Q: What is the target here, and what are the two starting sequences?

A: The target is an organic solvent tolerance-like N-terminal domain-containing protein from Oxalobacteraceae, and the sequence shown may be one domain of it. The binder is a minibinder of 74 residues.
Target sequence: MRFLLAALALTLPMLASAERADRFQKTVISYDGDMHYDTVKGVSKFSDHVEASKGSLLISSDYLTAAQSPEGDYLYTVTSLKDNVAKFKQKQDSANDKWVNGEGKSIAYREKDDLLTIDDNAKVRIIENGNVTGEATGAKITYDAKTEQIVVKSASDTTGSGKKVRSMLILMPKPAPLKK
Starting binder: MRNKKKISITKKLPKSLSADALDRELAEMVAYIIEFIVQQHGLGWEIENVNVEAEDDGDDYIYTVYVDFKRIPQ

Q: Which part of the target does the binder sit on?

A: A strand running from Gly33 to Asp38, with the loop residues Tyr31, Asp32, Thr39, Val40 and Asp48 around it. The site mixes acidic side chains (Asp32, Asp34, Asp38, Asp48) with larger, greasier ones (Tyr31, Met35, Tyr37). The structures and the outcomes alike come from computer models, and no experiment has confirmed any of them.

Q: How does the starting design hold on?

A: Mostly with its first strand, which lies along the target's strand. The binder's Lys6, Ser8 and Thr10 pair backbone to backbone with the target's Met35, Tyr37 and Thr39. Arg2, just before that strand, makes a salt bridge with Asp48, and Lys5 hydrogen-bonds through its side chain to the backbone of Tyr31 and Asp32. Ile7 rests on Met35, and Ile9 on Tyr37 and Thr39. From the first helix, Tyr32 packs against Tyr37, Phe36 against Tyr31 and Met35, and His41 against Tyr31. This design is the first incumbent.

Q: The first round pairs Arg2→Phe with Ile9→Val. Assuming that variant were built, would it beat the incumbent at binding the target?

A: Probably not; it is predicted to fall short, so the incumbent stays. Arg2 had its salt bridge with Asp48 and contact with Asp32, while Ile9 covered Tyr37 and Thr39. The model gives no trustworthy pose for the variant, so its new contacts can't be read. Phenylalanine's lack of charge beside acidic residues may contribute, but the two changes aren't separated.

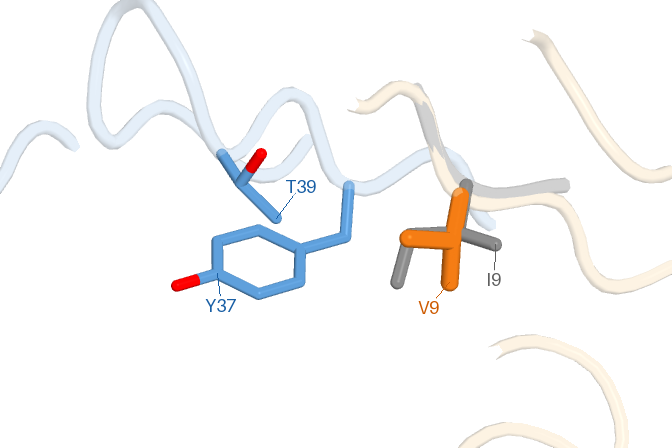
Ile9→Val near the target's Tyr37 and Thr39, with the old side chain in gray, the new one in orange and the target's residues in blue. These views use one predicted model apiece and draw its polar contacts as dashes; the text counts only contacts that most of the models share.

Q: What verdict would you give Ile9→Ser with Lys12→Leu, both on the first strand?

A: Unfavourable; predicted binding goes down by a large margin, and the incumbent stays. Ile9 packed on Tyr37 and Thr39, and Lys12 on Val40. The prediction is too uncertain to show what replaces those contacts. Serine is small and polar, so lost greasy contact at position 9 is a plausible cause, though the share of each change is unknown.

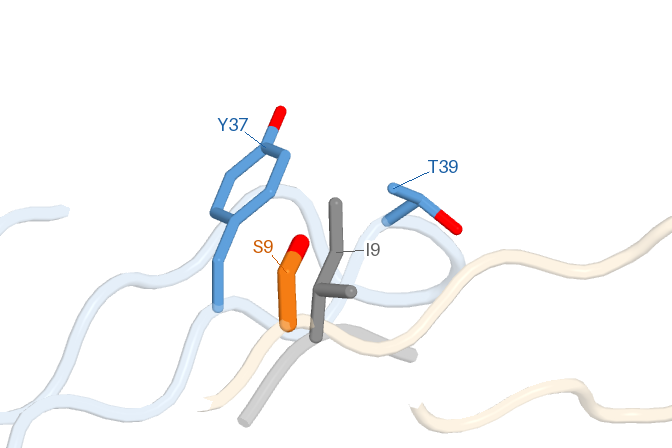
Ile9→Ser near the target's Tyr37 and Thr39.

Q: Next come Ile7→Leu on the strand and Tyr32→Ala on the helix. Does that pair leave the target bound more firmly than the incumbent does?

A: No, less firmly, by the predictions, and the incumbent stays. Ile7 sat on Met35 and Tyr32 on Tyr37, but the variant's own interface isn't modelled with confidence. Alanine is far smaller than tyrosine and has no ring, so lost contact with Tyr37 may matter. The leucine could also play a part.

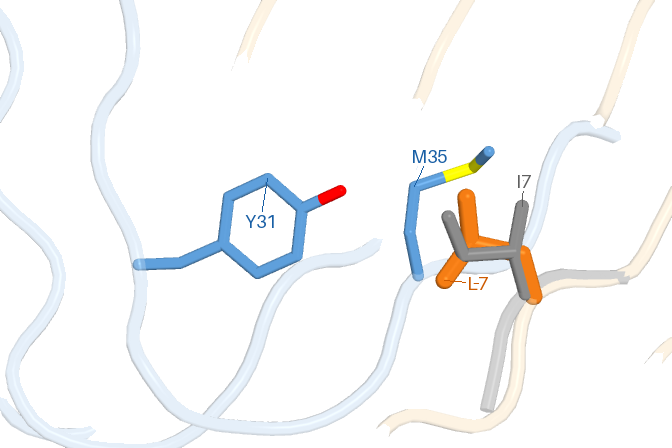
Ile7→Leu near the target's Tyr31 and Met35.

Q: Now Lys5→Arg and Lys6→Asn, neighbours on the strand. If built, would that variant outdo the incumbent?

A: Probably not; the two are expected to be about even, so the incumbent stays. Lys5's side chain had hydrogen bonds to the backbone of Tyr31 and Asp32, whereas Arg5 only brushes the stretch from Tyr31 to Asp34. Asn6 keeps what Lys6 had: contact with Asp34 and backbone hydrogen bonds to Asp34 and Met35. Arginine preserves the positive charge near the aspartates, which may help offset the lost hydrogen bonds.

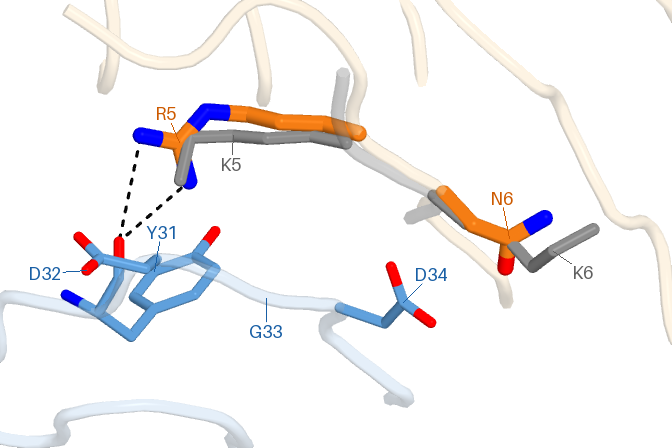
Lys5→Arg and Lys6→Asn near the target's Tyr31, Asp32, Gly33 and Asp34.

Q: What verdict for Ser8→Leu, in the middle of the strand?

A: Neutral; predicted binding is roughly flat, and the incumbent stays. Ser8's side chain hydrogen-bonded to His36 and to the backbone of Met35. Leu8 gives those up and packs on His36 instead, while the backbone pairing with Met35 and Tyr37 survives. Greasy contact seems to make up for the lost polar bonds.

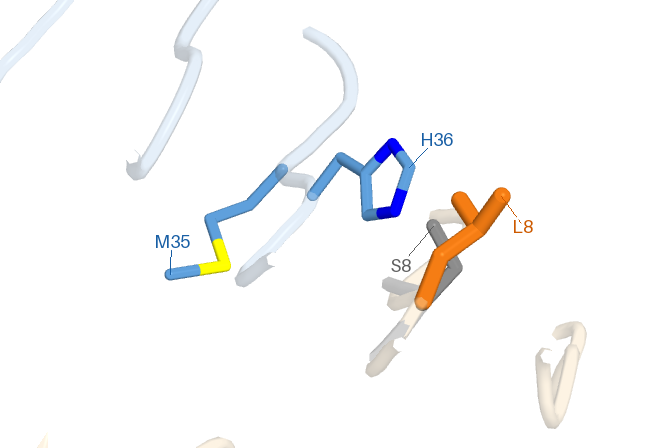
Ser8→Leu near the target's Met35 and His36.

Q: I'm curious whether Arg2→Glu with Lys12→Arg holds the target more firmly than the incumbent.

A: No, far less firmly, as predicted, and the incumbent stays. Arg2 had its salt bridge with Asp48, and Lys12 its packing on Val40; the variant yields no reliable pose to compare. Glutamate puts a negative charge where the target is already negative, so repulsion is a likely factor. Lys12→Arg keeps its charge, but its own effect isn't isolated.

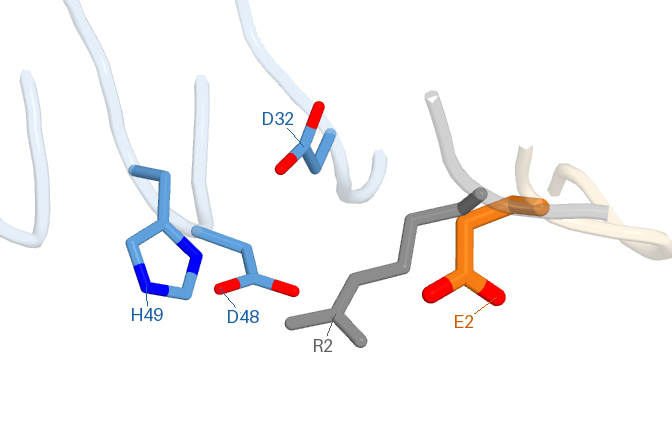
Arg2→Glu near the target's Asp32, Asp48 and His49.

Q: Then Gln40→Asp, alone, near the end of the first helix. Would it be expected to beat the incumbent?

A: Most likely, yes, and by a large predicted margin, so it becomes the new incumbent. Gln40 made only glancing contact with Ile29. Asp40 hydrogen-bonds to Tyr31 and packs on it, a polar partner for tyrosine's hydroxyl. Yet Ile9 loses its packing on Tyr37 and Thr39, and Tyr32 its packing on Tyr37, so the contacts don't fully explain so large a gain.

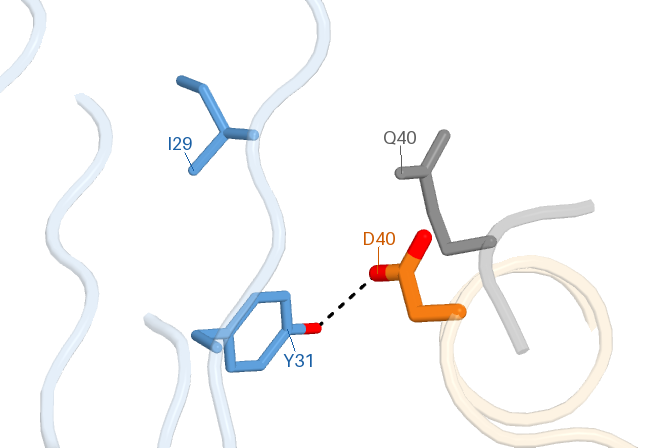
Gln40→Asp near the target's Ile29 and Tyr31.

Q: From that new incumbent, what verdict for Lys5→Pro together with Asp40→Ser?

A: Unfavourable; predicted binding goes down, and the incumbent keeps Lys5 and Asp40. Lys5's hydrogen bond to the backbone of Asp32 disappears, leaving Pro5 grazing Gly33 and Asp34. Ser40 loses the hydrogen bond to Tyr31 and has only slight contact with it. Ile9 and Tyr32 regain their earlier packing, which evidently doesn't compensate. Proline lacks lysine's charged side chain, but this round can't divide the blame.

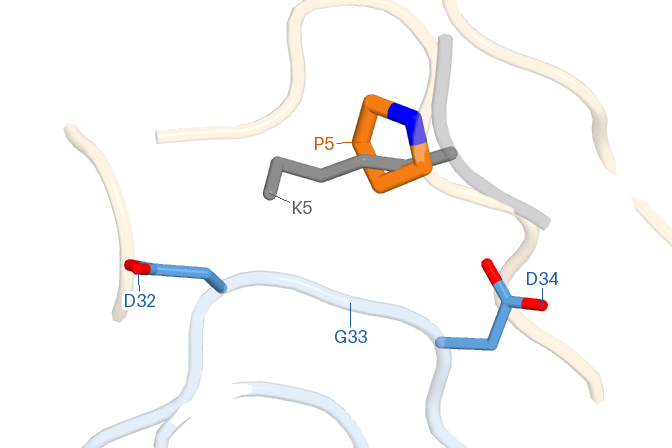
Lys5→Pro near the target's Asp32, Gly33 and Asp34.

Q: And Arg2→Ala by itself: is the target held more firmly?

A: No, far less firmly, according to the predictions, and the incumbent stays. Arg2 packed on Asp32, Gly33 and Asp48 and formed a salt bridge with Asp48; Ala2 has just a light touch on Asp32. With a single change, the loss points to Arg2 itself. Alanine has neither the charge nor the reach to replace it.

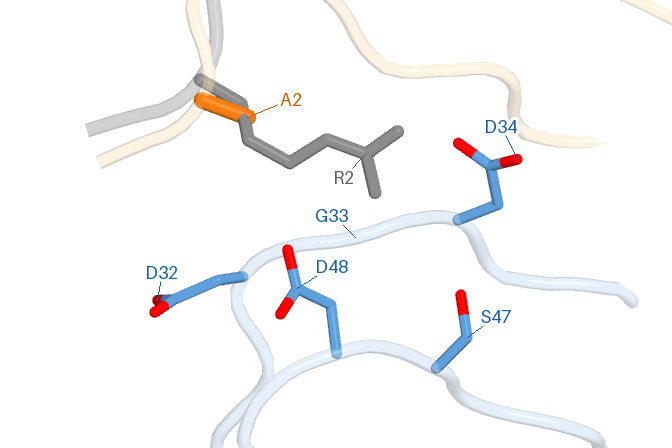
Arg2→Ala near the target's Asp32, Gly33, Asp34, Ser47 and Asp48.

Q: Ile9→Thr is also a single change. Would that variant surpass the incumbent?

A: Probably not; it is predicted to fall far short, and the incumbent stays. Ile9 now makes only light contact with His36, Tyr37 and Thr39, and the variant has no dependable pose. Threonine is more polar than isoleucine, which may suit this spot poorly, but such slight contacts don't explain the size of the drop.

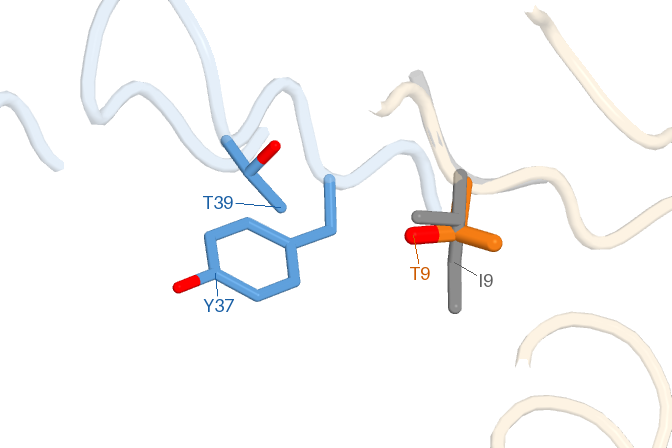
Ile9→Thr, laid onto the earlier design's pose, near the target's Tyr37 and Thr39.

Q: What about two phenylalanines at once, Ile7→Phe on the strand and His41→Phe at the helix end?

A: Favourable; predicted binding goes up, and both changes are carried into the new incumbent. Ile7 packed on Met35 alone, while Phe7 covers Tyr31 and Met35. His41 packed on Tyr31, and Phe41 covers both Tyr31 and Asp32. Thr10 loses a hydrogen bond to His36. Added aromatic contact around Tyr31 is a reasonable explanation, but the two changes aren't tested apart.

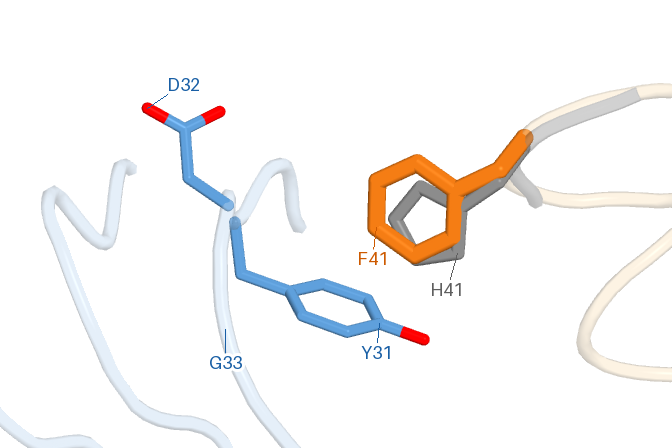
His41→Phe, with the old binder laid onto the new pose, near the target's Tyr31, Asp32 and Gly33.

Q: Does Arg2→Lys with Lys5→Pro grip the target more firmly than this incumbent?

A: No, far less firmly, in the model's estimate, and the incumbent stays. Arg2 now packs on Gly33 and has salt bridges with Asp34 and Asp48, while Lys5 hydrogen-bonds to the backbone of Asp32. No confident arrangement emerges for the variant. Lys2 keeps the positive charge, so the loss of Lys5's charge is one candidate, but the pair leaves this open.

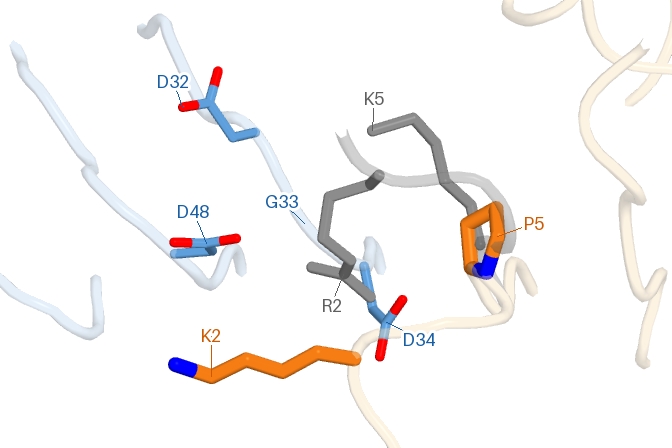
Arg2→Lys and Lys5→Pro, laid onto the earlier design's pose, near the target's Asp32, Gly33, Asp34 and Asp48.

Q: So take Lys5→Pro alone. Would it be expected to win?

A: Probably not; it is predicted to fall far short, and the incumbent stays. The hydrogen bond from Lys5 to the backbone of Asp32 is what's at stake, and the variant's pose is again unreliable. This round shows that the proline is enough to cause a large predicted loss. It has no positive charge to offer the nearby aspartates.

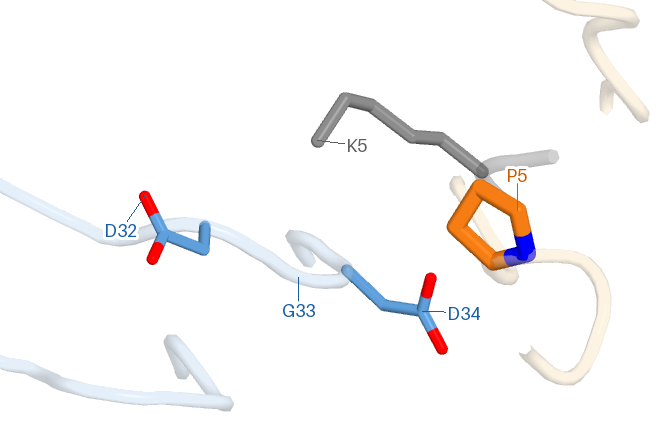
Lys5→Pro, laid onto the earlier design's pose, near the target's Asp32, Gly33 and Asp34.

Q: What verdict for Lys6→Arg with Ile9→Leu?

A: Neutral; predicted binding is about flat, and the incumbent stays. Arg6 keeps the backbone hydrogen bonds to Asp34 and Met35 that Lys6 had. Leu9 packs on Tyr37, where Ile9 only skimmed His36, Tyr37 and Thr39. Both swaps preserve the character of the side chain, positive for positive and greasy for greasy, which fits a level result.

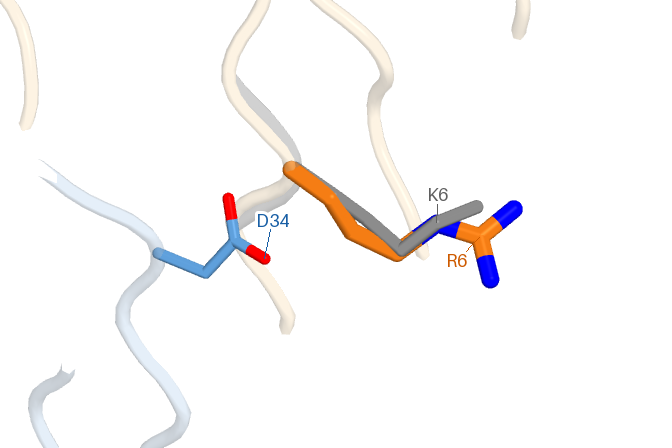
Lys6→Arg near the target's Asp34.

Q: And Ile9→Leu without its partner: a firmer hold?

A: No, just about as firm, by prediction, and the incumbent stays. Leu9 again packs on Tyr37 in place of Ile9's light contacts. The two side chains are similarly greasy and similar in size, so an even result is unsurprising.

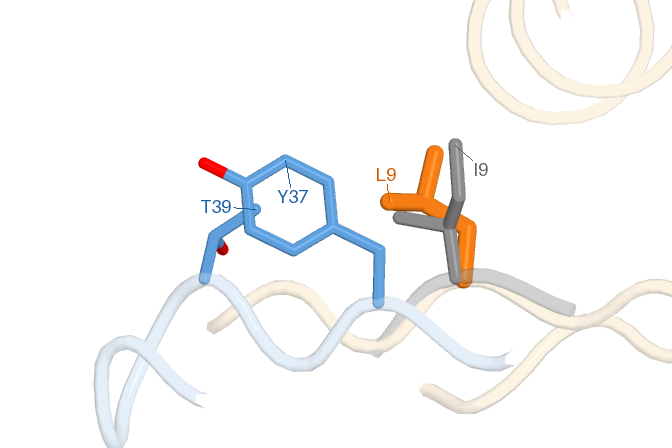
Ile9→Leu near the target's Tyr37 and Thr39.

Q: Next, Lys5→Glu on the strand and Glu35→Gln on the helix. Would that variant come out ahead?

A: Probably not; it is expected to fall far short, and the incumbent stays. Lys5 hydrogen-bonds to the backbone of Asp32, while Glu35 has no steady contact with the target. The variant's pose can't be relied on. Glu5 would place a negative charge near Asp32 and Asp34, a likely source of trouble, though Glu35→Gln isn't ruled out.

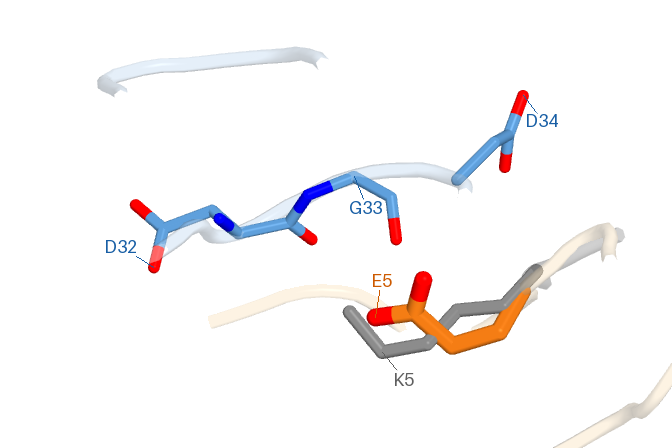
Lys5→Glu, laid onto the earlier design's pose, near the target's Asp32, Gly33 and Asp34.

Q: What verdict for Lys6→Arg alone?

A: Neutral; predicted binding stays about level, and so does the incumbent. The backbone hydrogen bonds to Asp34 and Met35 are unchanged. Since they come from the binder's backbone, and the charge is also kept, there is little reason to expect a shift.

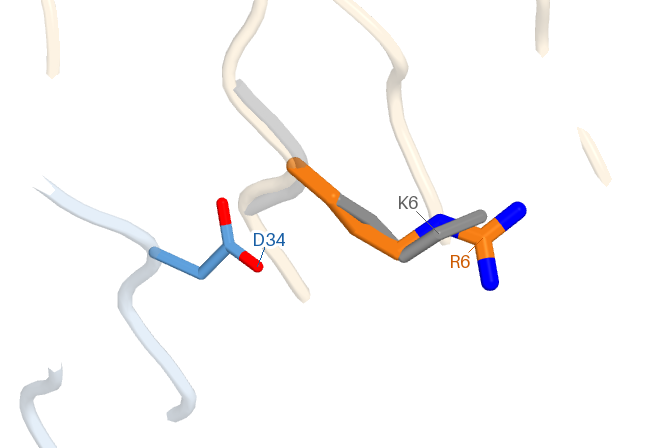
Lys6→Arg near the target's Asp34.

Q: Which design is the best overall?

A: The one carrying Gln40→Asp, Ile7→Phe and His41→Phe. It is predicted to bind far better than the starting design, and its modelled interface is confident.
Best design: MRNKKKFSITKKLPKSLSADALDRELAEMVAYIIEFIVQDFGLGWEIENVNVEAEDDGDDYIYTVYVDFKRIPQ

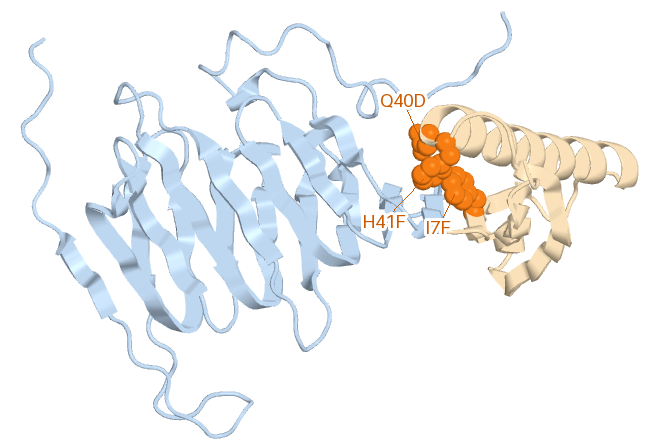
The whole final complex, with the target in pale blue, the binder in pale orange and the side chains that differ from the start as orange spheres.

Q: What, then, does this target want from a binder?

A: The predictions favor a strand laid along Gly33 to Thr39, with Lys6, Ser8 and Thr10 pairing through their backbones. Side chains there can be fairly free: position 6 tolerates arginine, and position 8 accepts serine or leucine.

Next, they favor positive charge facing the aspartates. Position 2 wants arginine: alanine alone costs a great deal, and the rounds with phenylalanine, glutamate or lysine also lose, though each includes a second change. Position 5 wants lysine, and arginine looks tolerable from a paired round. Proline is clearly poor there, and glutamate probably is.

Position 9 calls for a greasy side chain. Isoleucine and leucine come out level, threonine is much worse, and serine and valine lose in paired rounds that can't settle their own effects.

Around Tyr31, the predictions favor aspartate at position 40, the clearest single gain. They also favor phenylalanine at 7 and 41, although those two are only tested together. Phe36 adds packing on Met35 and Tyr37 but is never varied, so its importance is untested. Lys12, which packs on Val40, changes only alongside other residues, so its needs stay open.

What to avoid, then, is negative charge or lost positive charge facing the aspartates, proline at position 5, and polar replacements at position 9.